# Designing a nanobody against a VOC domain-containing protein

The target is a VOC domain-containing protein from Microbacteriaceae.

Target sequence: MITGIHTIVYSDDPEATRAYFRDVIGWEFIETSPGWLIFATGPSEGGVHPRTWPGQETPYEQRHELSFFCDDLDATLAELRANGAVIDEEVWQREYGRGLSIPVPGIGRVMLYEPSYEPAWEGAARR

Starting nanobody, numbered sequentially along the chain: DVQLVESGGGLVQAGGSLRVSCAASGRSIDRFDMGWFRQAPGKEREFVAAINRDDGSTYYADSVKGRFTISRDSAKNTVYLQMNSLKPEDTAVYYCAASFGGSFLRIVDPSEYDYWGQGTQVTVSS

Co-folded model of the target and the binder:
Amino acid sequence: MITGIHTIVYSDDPEATRAYFRDVIGWEFIETSPGWLIFATGPSEGGVHPRTWPGQETPYEQRHELSFFCDDLDATLAELRANGAVIDEEVWQREYGRGLSIPVPGIGRVMLYEPSYEPAWEGAARR
Amino acid sequence: DVQLVESGGGLVQAGGSLRVSCAASGRSIDRFDMGWFRQAPGKEREFVAAINRDDGSTYYADSVKGRFTISRDSAKNTVYLQMNSLKPEDTAVYYCAASFGGSFLRIVDPSEYDYWGQGTQVTVSS
Repeated sequence: MITGIHTIVYSDDPEATRAYFRDVIGWEFIETSPGWLIFATGPSEGGVHPRTWPGQETPYEQRHELSFFCDDLDATLAELRANGAVIDEEVWQREYGRGLSIPVPGIGRVMLYEPSYEPAWEGAARR
Repeated sequence: DVQLVESGGGLVQAGGSLRVSCAASGRSIDRFDMGWFRQAPGKEREFVAAINRDDGSTYYADSVKGRFTISRDSAKNTVYLQMNSLKPEDTAVYYCAASFGGSFLRIVDPSEYDYWGQGTQVTVSS
């Protein structure tokens, strides 16, 4: 049985990205060889979007997208700031939640959001 | 925050060309997915074109693909829509819009855009 997703982020500065994940985000990890970390990012969700929406002729180029989520965006932003994160965008509101884009060293900007829906792994576990 | 002001609209003959511009102030356009929408009288606002803030990928509605080109000039903080081979059906008020983006962004959906200009009228005579 497939039991999870293993994802790779490609970075212009992998050591800075690993340090951010370890020290700013605070994920636990294992080290599989010197300097190579695999992060325990917690439970995850997967979604599927079409490459074109009604009214869109040109398909999206990307086949995969990474985002971060949390259960309390305001508290999470306070922790990230305390750990040295740059938070330079405003929080937006959408039907699916609240969020913003945060810069992550070496990988550009990543969306961080608080869902307005119950995470899939909690809802599935309770059925 | 960011203010968007469109310009360059006007009257043009069918088959002609026109470039509309969207000047931004307050924030860099590089922080936003930028889009063009249009609304003809009695119709809903419809997607025209968008440009992704991260990789510069461009997206078009079927009705304008091959005729319209979206571009941006970060130094001037301006987004352009070059409209060629204009048809009477292209007559509309053209709106520039900016979105903070996100993983769930539907670029064709006006509700996904956070800031809007006041619009510029484009009229294509037959």

All structures and binding outcomes here are computed predictions, not measurements.

## Candidate 1

Relative to the starting nanobody, our first incumbent, changing threonine 58 to asparagine and phenylalanine 104 to valine is predicted to strongly disfavor complex formation. Binder Thr58 (CDR2) only grazes target Thr58, and Phe104 (CDR3) brushes target His49 and Met111. These slight contacts do not explain the loss, and the candidate cannot be placed reliably on the target.

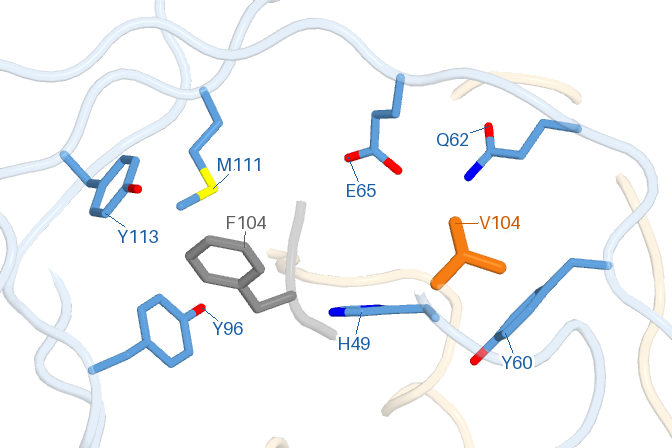
Phenylalanine 104 to valine, overlaid on the incumbent's pose, with the old side chain gray, the new one orange, and target residues including His49 and Met111 blue. Here and below, any dashes link polar atoms that lie close in one sampled model; some don't hold up in repeat predictions, and the text doesn't count them.

## Candidate 2

With tyrosine 59 to phenylalanine, glycine 102 to lysine and arginine 106 to asparagine installed, the nanobody is expected to prove a far inferior binder. In the incumbent, Tyr59 rests against target Thr58, Pro59 and Tyr60, Gly102 skims target Met111, and Arg106 leans on target Trp53. No dependable pose emerges, and no single substitution can be blamed.

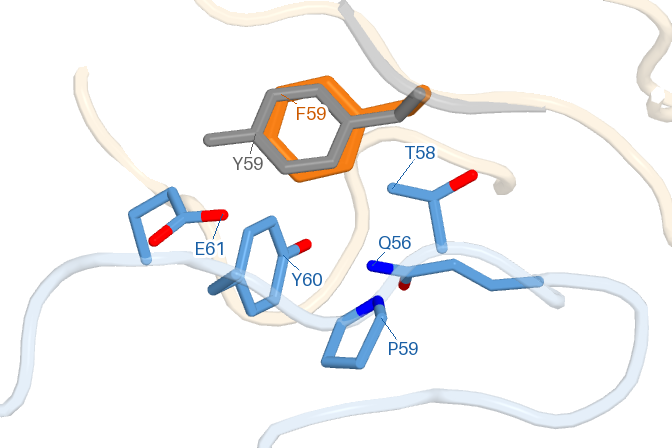
Tyrosine 59 to phenylalanine, overlaid on the incumbent's pose beside target Thr58, Pro59 and Tyr60.

## Candidate 3

With glycine 101 to alanine, phenylalanine 104 to tryptophan and isoleucine 107 to proline, the binder's modelled hold loosens sharply. Ile107 originally packs against target Gln56 and Tyr60, with a backbone hydrogen bond to the latter. Adding proline and removing glycine both restrict the backbone and may distort CDR3, though there is no trustworthy pose to check.

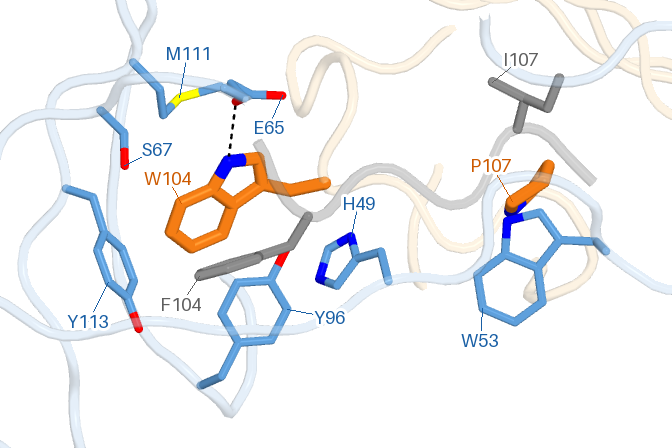
Phenylalanine 104 to tryptophan and isoleucine 107 to proline, with target His49, Trp53 and Met111.

## Candidate 4

Introduced together, tyrosine 59 to tryptophan and arginine 106 to asparagine are a predicted setback for binding. Tryptophan may fit poorly against the target loop around Pro59, while asparagine may be too short to reach target Trp53. The pose is uncertain, so both ideas remain conjecture.

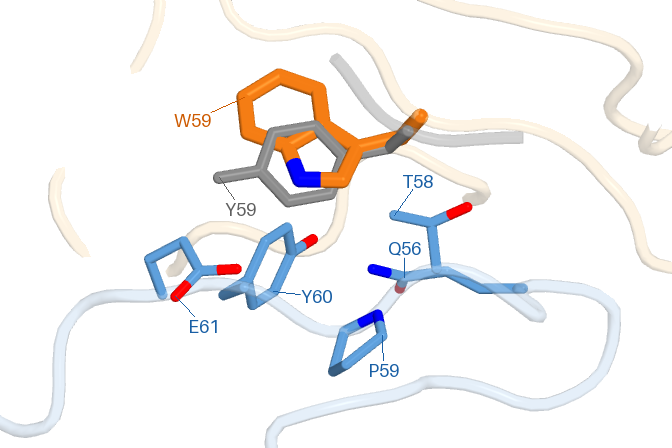
Tyrosine 59 to tryptophan, with target Thr58, Pro59 and Tyr60.

## Candidate 5

Relative to the incumbent, glutamate 112 to glutamine with aspartate 114 to tryptophan seems, in the model, to strongly disfavor complex formation. Both original CDR3 residues form salt bridges with target Arg94. Removing their negative charges plausibly costs an anchor, although the candidate finds no convincing pose.

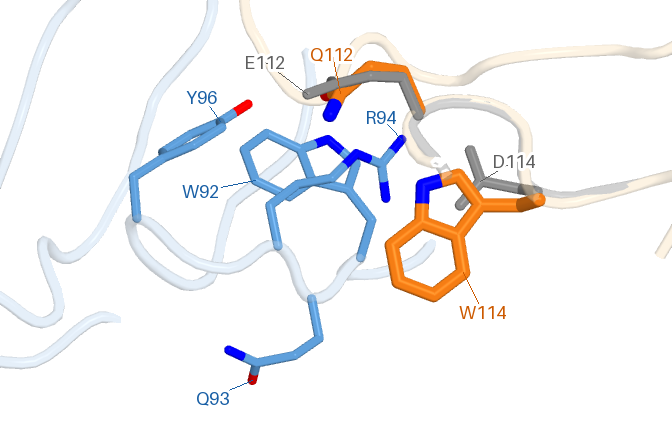
Glutamate 112 to glutamine and aspartate 114 to tryptophan, overlaid on the incumbent's pose near target Trp92, Arg94 and Tyr96.

## Candidate 6

With phenylalanine 100 to leucine and leucine 105 to tyrosine installed, the nanobody is predicted to be a superior binder. Leu100 preserves the packing against target Glu90 and Trp92. Position 105 trades a backbone hydrogen bond to target Tyr60 for packing against target His49, a reasonable partner for an aromatic ring.

Elsewhere, binder Arg53 and Asp54 engage target Arg109, through packing and a salt bridge respectively, while binder Tyr59 and Tyr60 lose some contacts. Neither substitution can take sole credit, and both enter the new incumbent.

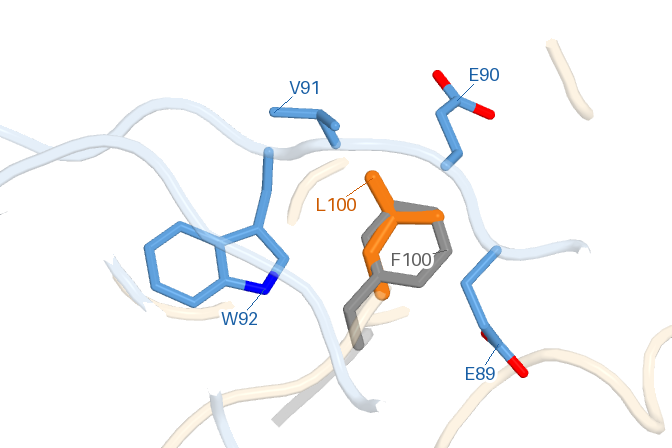
Phenylalanine 100 to leucine, beside target Glu90 and Trp92.

## Candidate 7

With glycine 102 to leucine, the binder's predicted hold loosens. Glycine lightly touches target Trp92 and Met111, whereas leucine finds no lasting partner. Although binder Ser103 gains contact with target Tyr96, the loop may need glycine's small size or flexibility. Gly102 stays.

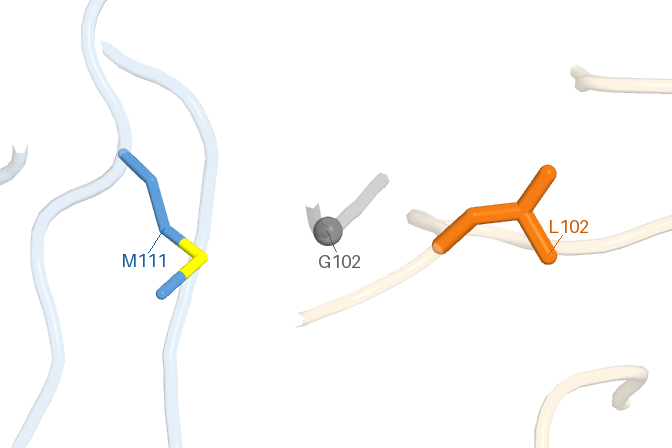
Glycine 102 to leucine, near target Met111.

## Candidate 8

Introduced into CDR3, valine 108 to phenylalanine is a computed improvement for binding. Valine packs only against target Trp53. Phenylalanine also reaches target Gln56 and Tyr60 and adds a backbone hydrogen bond to Trp53, suggesting that the larger ring better fills this aromatic patch.

Binder Tyr105 and Asp109 also settle against Trp53, and Phe104 gains a backbone hydrogen bond to target Glu65. This candidate becomes the incumbent.

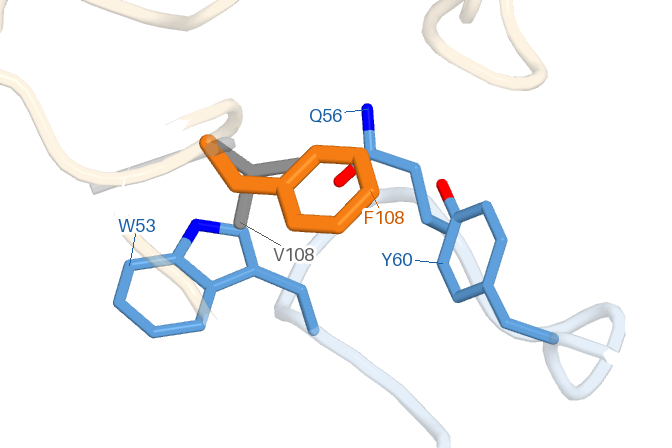
Valine 108 to phenylalanine, among target Trp53, Gln56 and Tyr60.

## Candidate 9

Relative to the incumbent, aspartate 54 to glycine with glutamate 112 to glutamine is predicted to disfavor complex formation. Position 54 loses its salt bridge to target Arg109. Gln112 keeps a backbone hydrogen bond to target Arg94 but gives up the salt bridge and packing there, along with its contacts to target Tyr96. Either lost charge could be responsible, and neither substitution is kept.

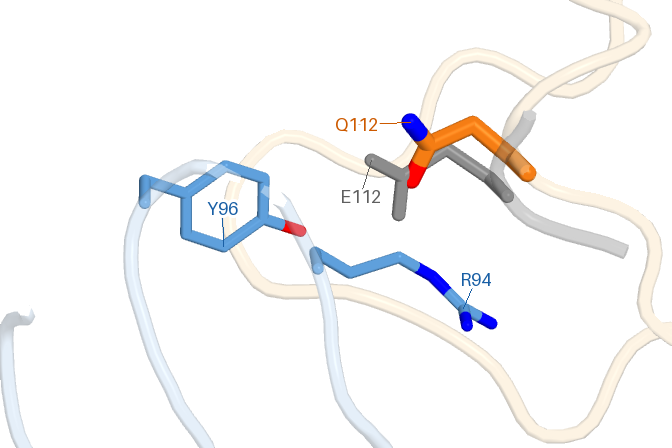
Glutamate 112 to glutamine, beside target Arg94 and Tyr96.

## Candidate 10

With serine 103 to histidine, arginine 106 to serine and tyrosine 113 to lysine installed, the nanobody is expected to prove a superior binder. Where Ser103 hardly reaches the surface, His103 hydrogen bonds to target Glu65 and packs against it and Met111. A polar ring seems well suited to this mixed acidic and hydrophobic spot.

Binder positions 106 and 113 make no persistent contact before or after, so histidine is the likeliest contributor, though it is not tested alone. All three substitutions carry forward.

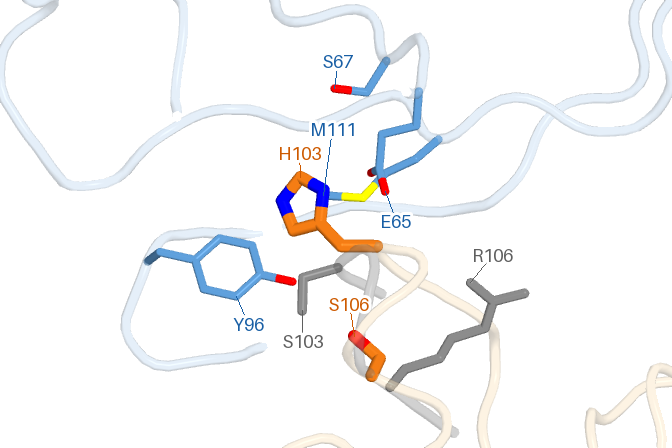
Serine 103 to histidine and arginine 106 to serine, with target Glu65, Tyr96 and Met111.

## Candidate 11

With histidine 103 to serine, tyrosine 105 to leucine and phenylalanine 108 to valine, the modelled hold loosens greatly. Ser103 loses the hydrogen bond to target Glu65, and Val108 retains only packing against target Trp53. Leu105 still meets target His49 and adds Trp53, but neither this nor new hydrogen bonds elsewhere appear to compensate.

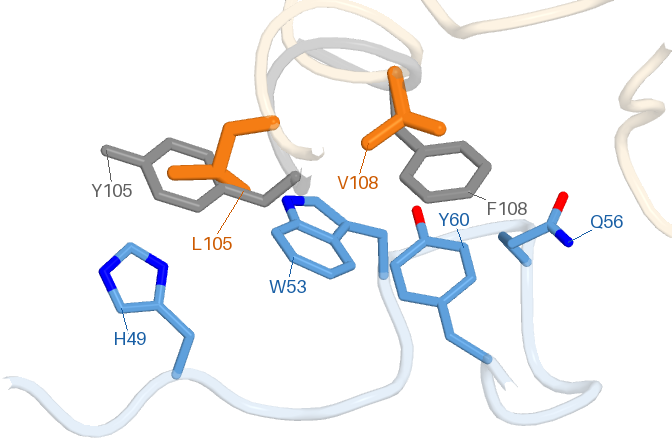
Tyrosine 105 to leucine and phenylalanine 108 to valine, with target His49, Trp53, Gln56 and Tyr60.

## Candidate 12

Introduced into the incumbent, glycine 101 to tyrosine and aspartate 109 to methionine are a large predicted setback for binding. Tyr101 keeps the backbone hydrogen bond to target Arg94 and adds packing against target Trp92 and Met111, while Met109, like aspartate, lies against target Trp53. However, the salt bridges from binder Arg31 and Asp54 vanish, as does the backbone hydrogen bond of Phe108. The added bulk may shift the binder off these anchors.

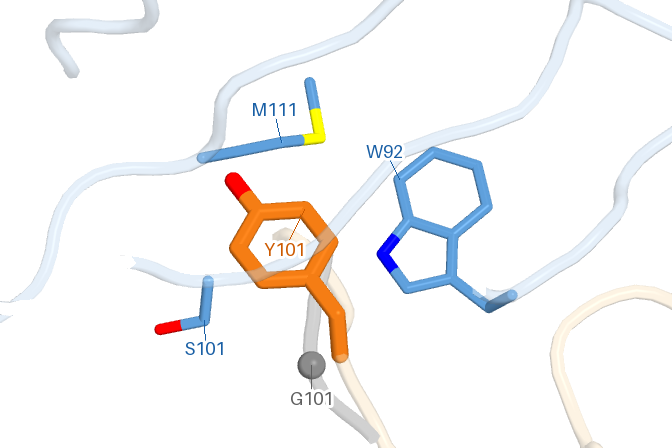
Glycine 101 to tyrosine, near target Trp92, Ser101 and Met111.

## Candidate 13

Relative to the incumbent, arginine 31 to serine is computed to disfavor complex formation. This CDR1 arginine forms a salt bridge with target Asp88 and hydrogen bonds to its backbone, whereas serine makes no stable contact. The lone substitution suggests that reach and positive charge matter here.

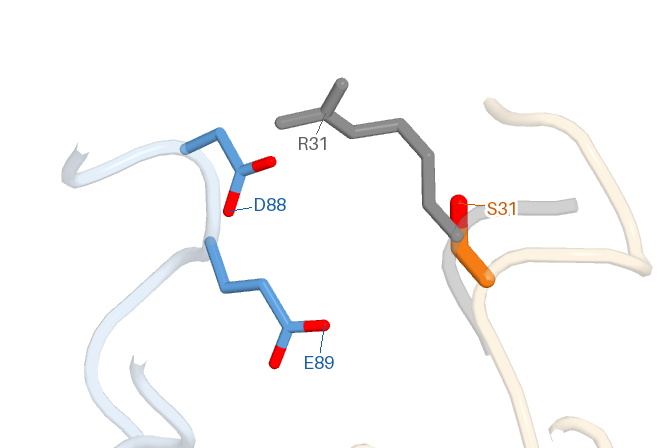
Arginine 31 to serine, near target Asp88 and Glu89.

## Candidate 14

With tyrosine 105 to leucine and phenylalanine 108 to valine installed, the nanobody is predicted to be an inferior binder. Leu105 keeps contact with target His49 and adds target Tyr60, but position 108 again retreats to packing against Trp53 alone.

The loss is milder than in candidate 11, which differs only in having Ser103. This supports a contribution from His103, even though here it leaves target Glu65 and touches His49.

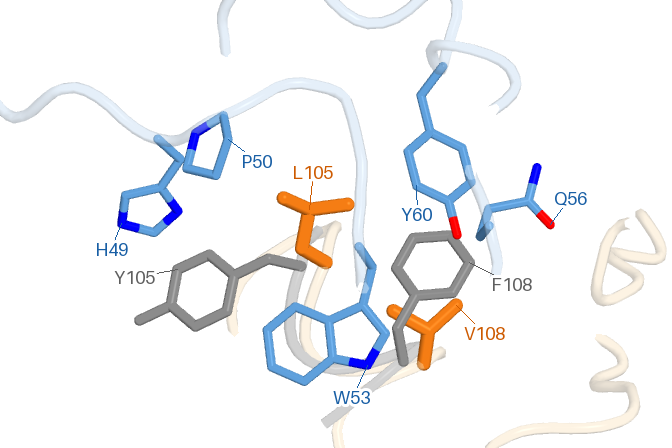
Tyrosine 105 to leucine and phenylalanine 108 to valine, with target His49, Pro50, Trp53 and Tyr60.

## Candidate 15

With leucine 100 to arginine, the binder's computed hold loosens. Arginine still packs against target Trp92, but replaces packing against target Glu90 with a hydrogen bond to its backbone, forming no salt bridge. Binder Tyr115 and Phe108 lose hydrogen bonds as well. The site seems to prefer a hydrophobic residue despite the nearby acid.

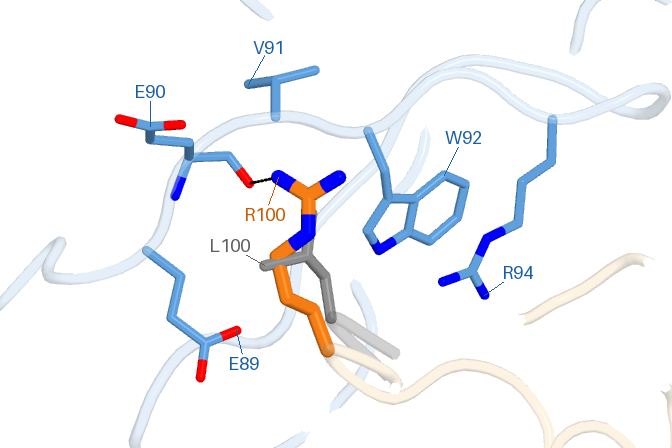
Leucine 100 to arginine, near target Glu90, Trp92 and Arg94.

## Candidate 16

Introduced alone, tyrosine 105 to histidine is a predicted setback for binding. Histidine keeps the packing against target His49 and adds Trp53, so local contacts do not explain the result. The cause may lie farther away, where binder Glu112 and Tyr115 lose hydrogen bonds to target Tyr96 and Glu90, respectively.

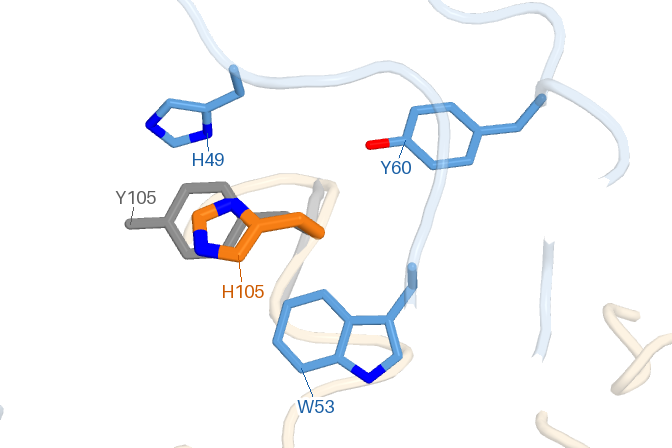
Tyrosine 105 to histidine, near target His49, Trp53 and Tyr60.

## What the target wants from a binder

Candidate 10 is the best design overall and is predicted to bind far better than the start. It carries Leu100, His103, Tyr105, Ser106, Phe108 and Lys113, all in CDR3.

Final sequence: DVQLVESGGGLVQAGGSLRVSCAASGRSIDRFDMGWFRQAPGKEREFVAAINRDDGSTYYADSVKGRFTISRDSAKNTVYLQMNSLKPEDTAVYYCAASLGGHFYSIFDPSEKDYWGQGTQVTVSS

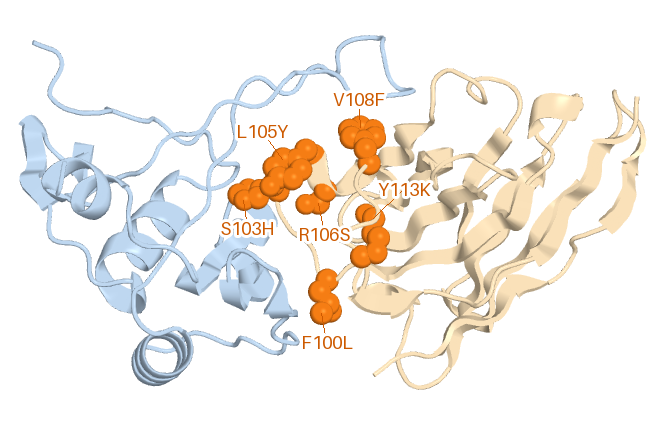
The final complex, with the target pale blue, the binder pale orange and the substituted side chains as orange spheres.

The predictions favor a CDR3 that presents rings: Phe108 against target Trp53, Gln56 and Tyr60, Tyr105 against target His49, and the polar His103 against target Glu65 and Met111. Binder Phe104 adds packing against target Tyr60 and Gln62, while hydrophobic Leu100 suits the surface by target Trp92.

They also favor complementary charges. Binder Arg27, Arg31 and Arg53 pair with target Glu90, Asp88 and Glu89, respectively. Binder Asp54 meets target Arg109, and binder Glu112 and Asp114 meet target Arg94.

The models argue against removing the charges tested at binder positions 31, 54, 112 and 114, shrinking Phe108, or placing arginine at 100 or histidine at 105. Every candidate that enlarges Gly101 or Gly102 also fares worse, although only position 102 is tested alone. Extra local packing appears to be of little use when it costs polar contacts elsewhere.